# Side-chain recognition between a minibinder and a DNA topoisomerase

The target was a DNA topoisomerase, or possibly a single domain of one, from the family of enzymes that manage DNA topology by cutting and rejoining strands.

Target sequence: MSDYLDRIKKIMELKSRSKALVVMEESLKKGFKYVVRDCDSEYLSFFSLKPKKYMDLGSWGYVNENAQGALPSTVILKNTDITEISWRNKQPIIITEFLKYQKAGLEDELFRVEEQR

Starting sequence of the 72-residue minibinder: MSPEDRAEIERRAEILFERARREARKQGVSDERLRRLVEEALRVLMAQGDPVETTVYKLKMFLILVGEGKIR

In silico complex, binder last:
Amino acid sequence: MSDYLDRIKKIMELKSRSKALVVMEESLKKGFKYVVRDCDSEYLSFFSLKPKKYMDLGSWGYVNENAQGALPSTVILKNTDITEISWRNKQPIIITEFLKYQKAGLEDELFRVEEQR
Amino acid sequence: MSPEDRAEIERRAEILFERARREARKQGVSDERLRRLVEEALRVLMAQGDPVETTVYKLKMFLILVGEGKIR
Repeated sequence: MSDYLDRIKKIMELKSRSKALVVMEESLKKGFKYVVRDCDSEYLSFFSLKPKKYMDLGSWGYVNENAQGALPSTVILKNTDITEISWRNKQPIIITEFLKYQKAGLEDELFRVEEQR
Repeated sequence: MSPEDRAEIERRAEILFERARREARKQGVSDERLRRLVEEALRVLMAQGDPVETTVYKLKMFLILVGEGKIR
């Protein structure tokens, strides 16, 4: 029973992760380039320009007037599965680079889990 | 907006207020002034009818501007 439940949890996590990667790909089409996570947040936030990290506030954001022409971070995705995007990151994550590495690894994980069925 | 959503936003705002105090003081914004700014910002933001997380996000952006000296 516990092994079966553990397998199901893993499959659900991988599928949730895959859905988040699709949202990231769609965000690129809308002009977003960076993805971040605020301190203690269950949400990913997307930016078209490189955000700053505000340590006291625990949040990423913009401050300059040039952001008036950029897409604001209005794309917010609830996600707790992509733990490598976190407040520990010193720099915001570049979406294209993240996607390049994650898609190959995710496909291998899903294939491996499905074969253990 | 539901009373539960309003309460959650207000709870989150108190946490953000405490986090924003130090930088606001460096910009010459007293705790009393900062509380008034946050209260006014929340009044405006809650009227927009956005979801909780969006409303909190907009408050974070407002507080970044305060800490940078753009709002006094």

The site lay across the target's strands and adjoining loops. The strands presented aromatic Y43, F47 and Y54, aliphatic I76, basic K52 and the small residues S45, S59 and G61. The loops added hydrophobic L57 and V63 and acidic D38, D56 and E65. The binder met this surface mainly with helix 3, assisted by helix 1.

Structures and outcomes here were computed rather than measured, with each effect resting on how a structure prediction model scored the interface. Every round made one edit to the template, the best design up to that point, and was judged against it.

## Helix 3 across the target's strands

In round 1, the binder edit E68->L, late in helix 3, was predicted to be deleterious. The glutamate had formed a salt bridge with target K52 and a hydrogen bond to target Y54, while resting against Y54 and V63. Leucine only grazed V63, and binder I64 lost its contact with target G61. This patch appeared to need a carboxylate, which can serve both a lysine and a tyrosine hydroxyl.

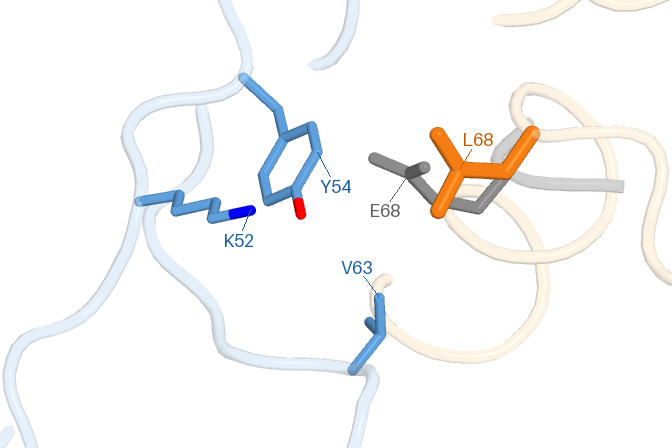
Binder edit E68->L, with the old side chain in gray, the new one in orange and target K52, Y54 and V63 in blue. Dashes in these pictures mark polar contacts in a single prediction; some don't hold up in repeat predictions, and the text doesn't count them.

Round 2 tried T54->A, early in helix 3, and the design was less likely to bind, by the model. Threonine and alanine each just brushed target I76, though binder I64 came away from target L57 after the edit. The local contacts did not explain the decline.

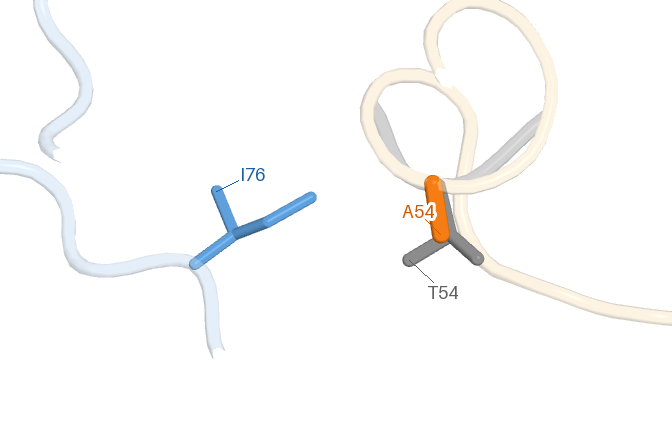
Binder edit T54->A beside target I76.

The neighbouring edit E53->W, in round 3, was predicted to be strongly deleterious. Glutamate had lain against target Y43, whereas with tryptophan the model could not place the binder reliably. The indole may have been too bulky for this spot, but there were no dependable new contacts to test that idea.

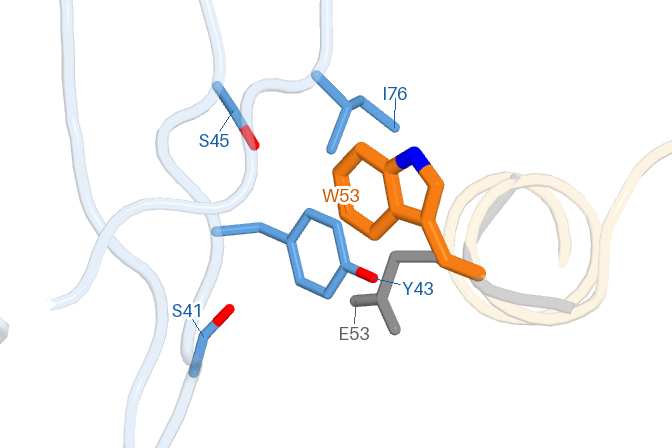
Binder edit E53->W, laid onto the template's pose, with target Y43, S45 and I76.

With M61->Q in round 4, the design became more likely to bind, by the model. Methionine, midway along helix 3, had rested on target G61. Glutamine lightly touched target F47, W60, G61 and Y62, while binder I64 lost contact with target L57. An amide may suit the accessible backbone around a glycine, although no hydrogen bond appeared in this model. The variant became the template.

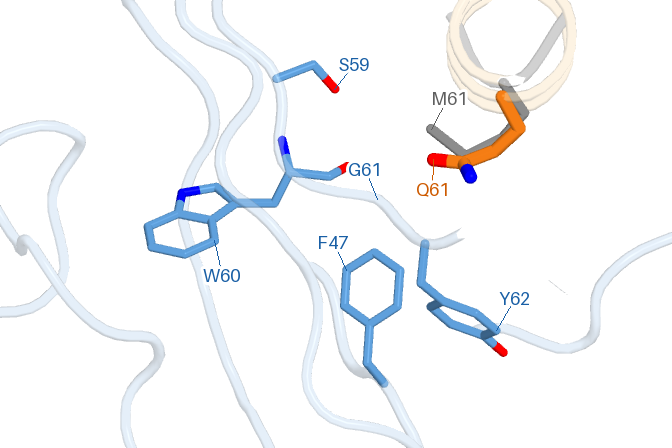
Binder edit M61->Q near target F47, W60, G61 and Y62.

Round 5 introduced K58->W on the same helix, with a deleterious predicted effect. Lysine had scarcely reached target L71, and tryptophan settled against it. Binder L65 also reached L71 and binder Y57 gained a hydrogen bond to target T74, but binder R19 no longer lay against target L57. Gains on one side of the interface may have come at the expense of the other.

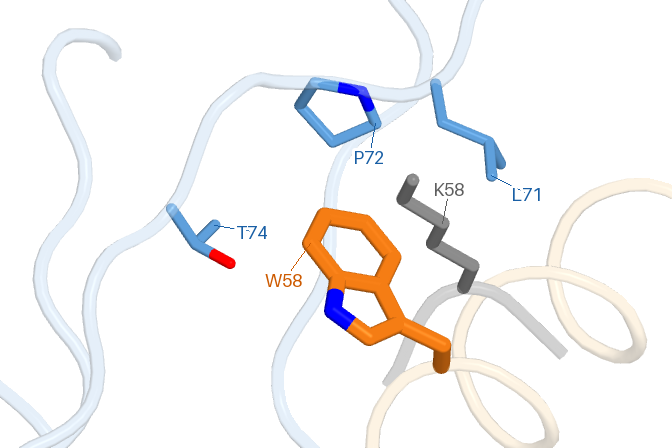
Binder edit K58->W near target L71, P72 and T74.

The charge reversal K60->D, in round 6, left the design far less likely to bind, by the model. This helix 3 lysine had made a salt bridge with target D38 and lain along target S59. With aspartate, no trustworthy arrangement of the complex emerged. The probable cause was that an attractive ion pair had given way to neighbouring negative charges.

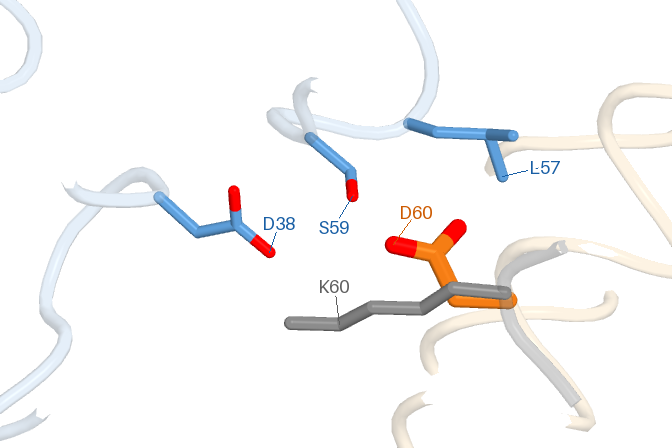
Binder edit K60->D, laid onto the template's pose, with target D38, L57 and S59.

In round 7, T54->L was predicted to be neutral. Leucine turned threonine's glancing touch on target I76 into proper packing, while binder R19 lost its packing against target L57. The added hydrophobic contact brought no net benefit, and the template kept threonine.

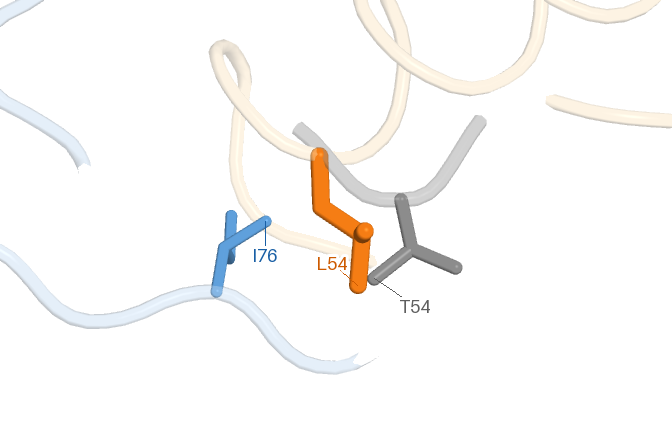
Binder edit T54->L beside target I76.

## The central strand and its flanking loops

Round 8 made the helix 3 edit L65->E, which was predicted to be deleterious. Both side chains leaned on target V63, so the contacts alone gave no reason. One possibility was that the new negative charge sat poorly beside a loop that also carried target E65.

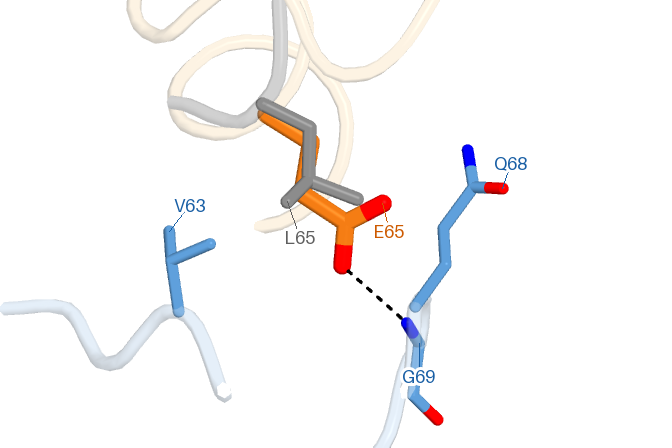
Binder edit L65->E near target V63, Q68 and G69.

After I64->M in round 9, the model rated the design much less likely to bind. Isoleucine, on helix 3, had sat against target Y54, and methionine extended that contact to target L57, S59 and G61. Elsewhere, binder K70 left target V63, and binder E23 moved away from the like charge of target D56. Wider contact was evidently insufficient, perhaps because flexible methionine lacked the compact shape of isoleucine.

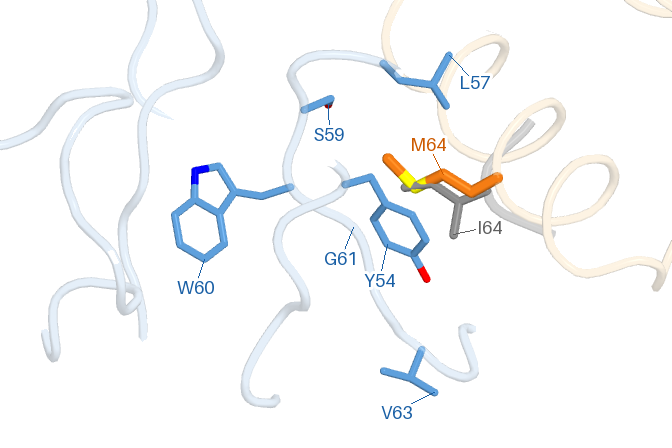
Binder edit I64->M among target Y54, L57, S59 and G61.

Round 10 brought Y57->R, on helix 3, an edit predicted to be beneficial. In the template, tyrosine had leaned on target I76. Arginine formed a salt bridge with target D38 and hydrogen bonds to target S45, S59 and the backbone of W60. Binder Q61 also gained a hydrogen bond to the backbone of target Y62. The guanidinium group, both charged and rich in donors, seemed well matched to this cluster of oxygen atoms. R57 joined Q61 in the template.

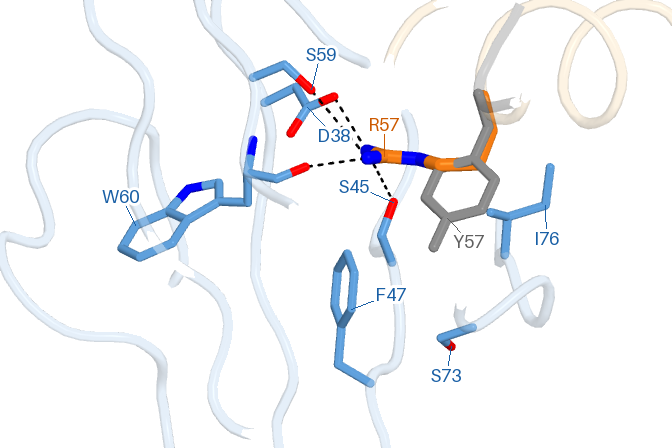
Binder edit Y57->R among target D38, S45, S59, W60 and I76.

At the same position, R57->M in round 11 made binding less likely, by the model. Methionine rested against target T74 and gave up the arginine's salt bridge and hydrogen bonds. Since both side chains are long and flexible, the comparison suggested that arginine's value lay in its polar tip.

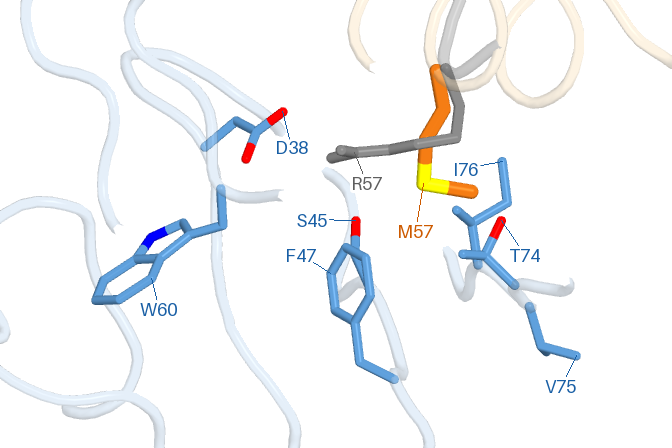
Binder edit R57->M near target D38, S45, W60 and T74.

For K60->R, in round 12, the prediction was strongly deleterious. Arginine preserved lysine's salt bridge with target D38 and its contact with target S59, and added hydrogen bonds to S59 and the backbone of target G58. Binder E23 came against target D56, and binder K70 bonded to the backbone of target V63. Binder R57, however, lost its hydrogen bond to S59. Adjacent arginines may have competed for the same partners, though the contacts did not fully account for so large a decline.

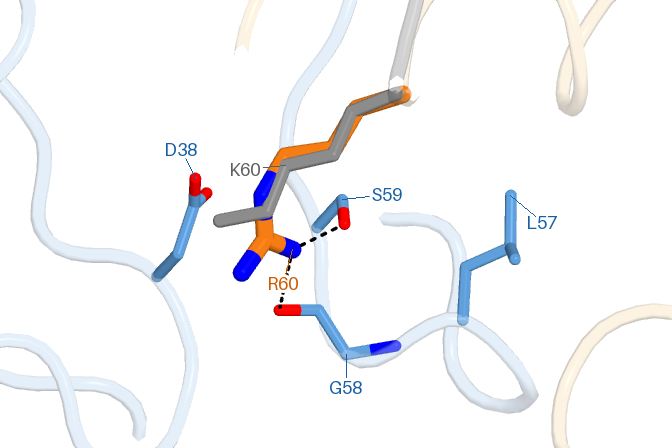
Binder edit K60->R near target D38, G58 and S59.

## Around target L57

Round 13 moved to helix 1 with A20->M, and the predicted effect was deleterious. Alanine had only skimmed target L57. Methionine pressed against it, but binder R22 lost a salt bridge with target D56. Extra bulk may have nudged helix 1 out of its preferred position along this loop.

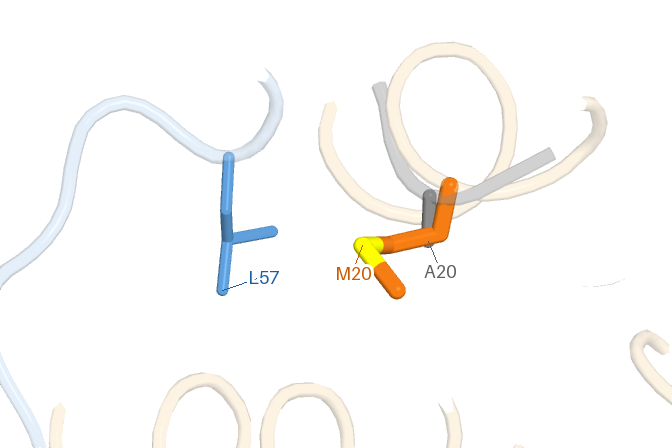
Binder edit A20->M beside target L57.

Back on helix 3, I64->L in round 14 made the design far less likely to bind, by the model. Leucine retained isoleucine's contacts with target Y54 and G61 and added target L57, yet the salt bridge between binder E68 and target K52 disappeared. The two residues are isomers, so this result, like that for methionine, pointed to a need for isoleucine's β-branched shape.

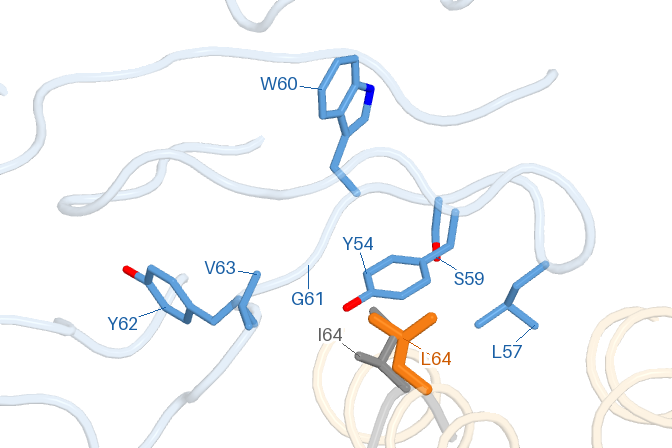
Binder edit I64->L among target Y54, L57 and G61.

In round 15, A20->V was predicted to be deleterious. Valine made fuller contact with target L57 than alanine had, and binder Q61 gained packing against target Y62. No lost contact explained the result, but valine and methionine together suggested that position 20 had little room to spare.

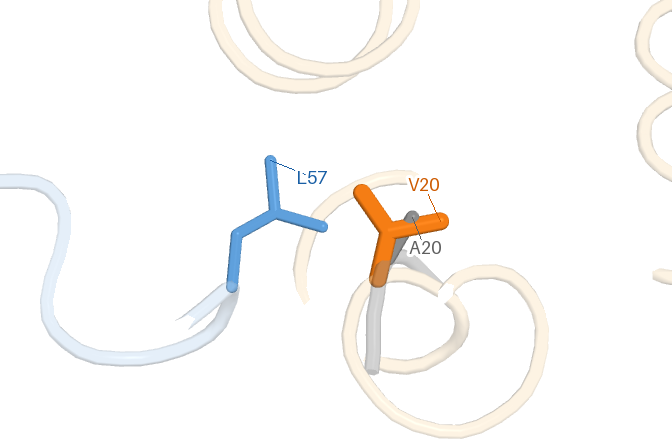
Binder edit A20->V beside target L57.

## Along helix 3, from target Y43 to the V63 loop

Round 16 tested E53->F, giving a design less likely to bind, by the model. Glutamate and phenylalanine both lay against target Y43 and I76, so the ring found no new partner and the contacts left the cause open. Taken with tryptophan, it implied that aromatic bulk was unwelcome here, even beside a target tyrosine.

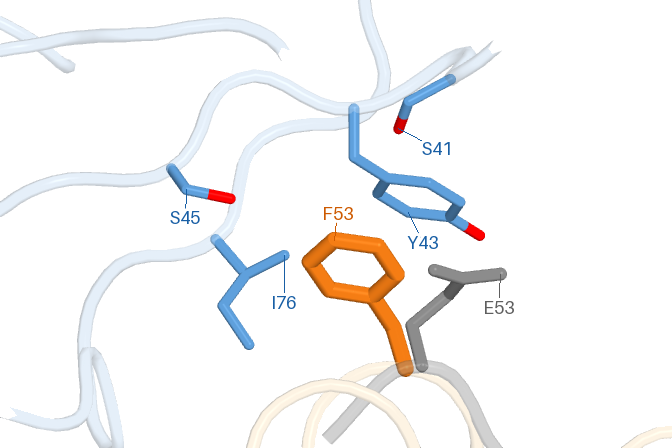
Binder edit E53->F near target Y43, S45 and I76.

The edit in round 17, R57->P, was predicted to be strongly deleterious. Arginine's links to target D38, S45, S59 and W60 vanished, and proline held no consistent contact with the target. Proline also lacks the backbone NH that a helix uses for hydrogen bonding, so distortion of helix 3 could explain why it fared worse than methionine.

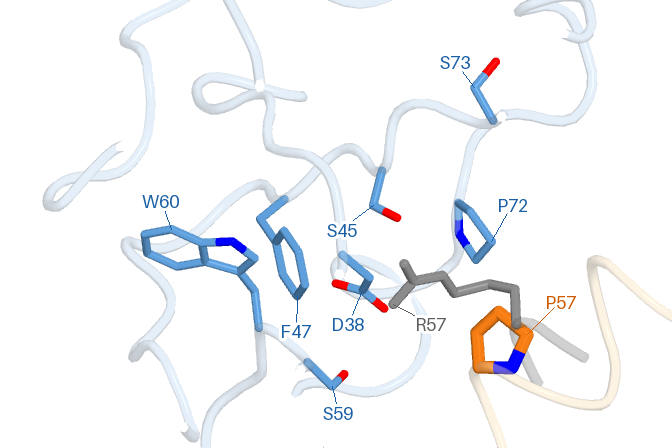
Binder edit R57->P near target D38, S45, S59 and W60.

With T54->I in round 18, the design was about as likely to bind as the template, by the model. Isoleucine nestled against target T74 and I76, where threonine had merely grazed I76. As with leucine, the extra packing seemed to be tolerated without reward, and the edit was not kept.

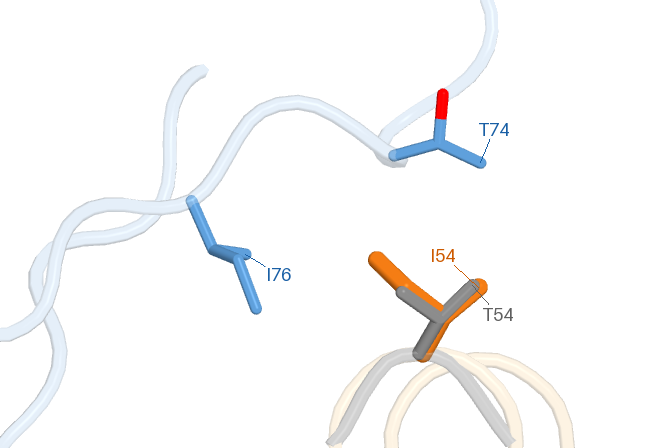
Binder edit T54->I beside target T74 and I76.

Round 19 made the edit L65->N, which was predicted to be strongly beneficial. Leucine's packing against target V63 was replaced by a hydrogen bond from asparagine to target E65. Binder Q61 also settled against target Y62, and binder K70 gained a hydrogen bond to the backbone of target V63. A neutral amide can donate a hydrogen bond to a carboxylate that would repel glutamate, which plausibly explained the opposite results at this position. The edit was carried forward.

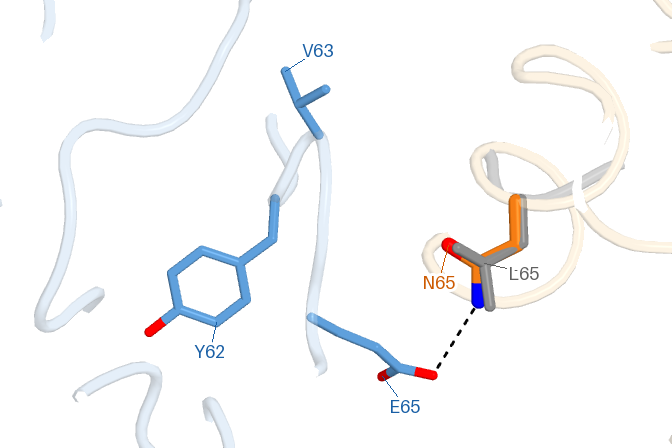
Binder edit L65->N near target Y62, V63 and E65.

## The interface as a whole

The best design combined M61->Q, Y57->R and L65->N. It was far more likely to bind than the starting design, by the model, and its interface was predicted with confidence.

Final sequence: MSPEDRAEIERRAEILFERARREARKQGVSDERLRRLVEEALRVLMAQGDPVETTVRKLKQFLINVGEGKIR

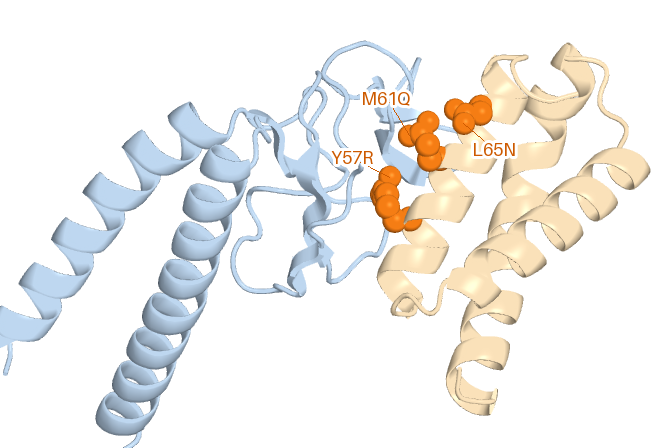
The final complex, with the target in pale blue, the binder in pale orange and the side chains changed by M61->Q, Y57->R and L65->N as orange spheres.

The predictions favored a helix 3 that met the target's acids and backbone with polar side chains. Binder R57 and K60 both paired with target D38, and R57 also bonded to the backbone of target W60, although its earlier serine hydrogen bonds were absent from the final model. Neutral amides were preferred at binder positions 61 and 65, where they bonded to the backbone of target Y62 and to target E65, respectively. Binder E68 supplied the carboxylate for target K52 and Y54.

Hydrophobic contact was favored where its shape fitted. Binder I64 lay against target Y54, L57 and G61, while binder L16, R19 and L63, which were never edited, also gathered around L57. Alanine was the best residue tried at binder position 20, and position 54 accepted threonine, leucine or isoleucine better than alanine.

On the binder, the predictions argued against aromatic residues at 53, tryptophan at 58, methionine or proline at 57, an acid at 60 or 65, and leucine at 68. Even conservative replacements of K60 and I64 carried large predicted penalties despite adding contacts. What the predictions favored for this target was lysine and isoleucine at those positions, surrounded by well-placed charges and amides.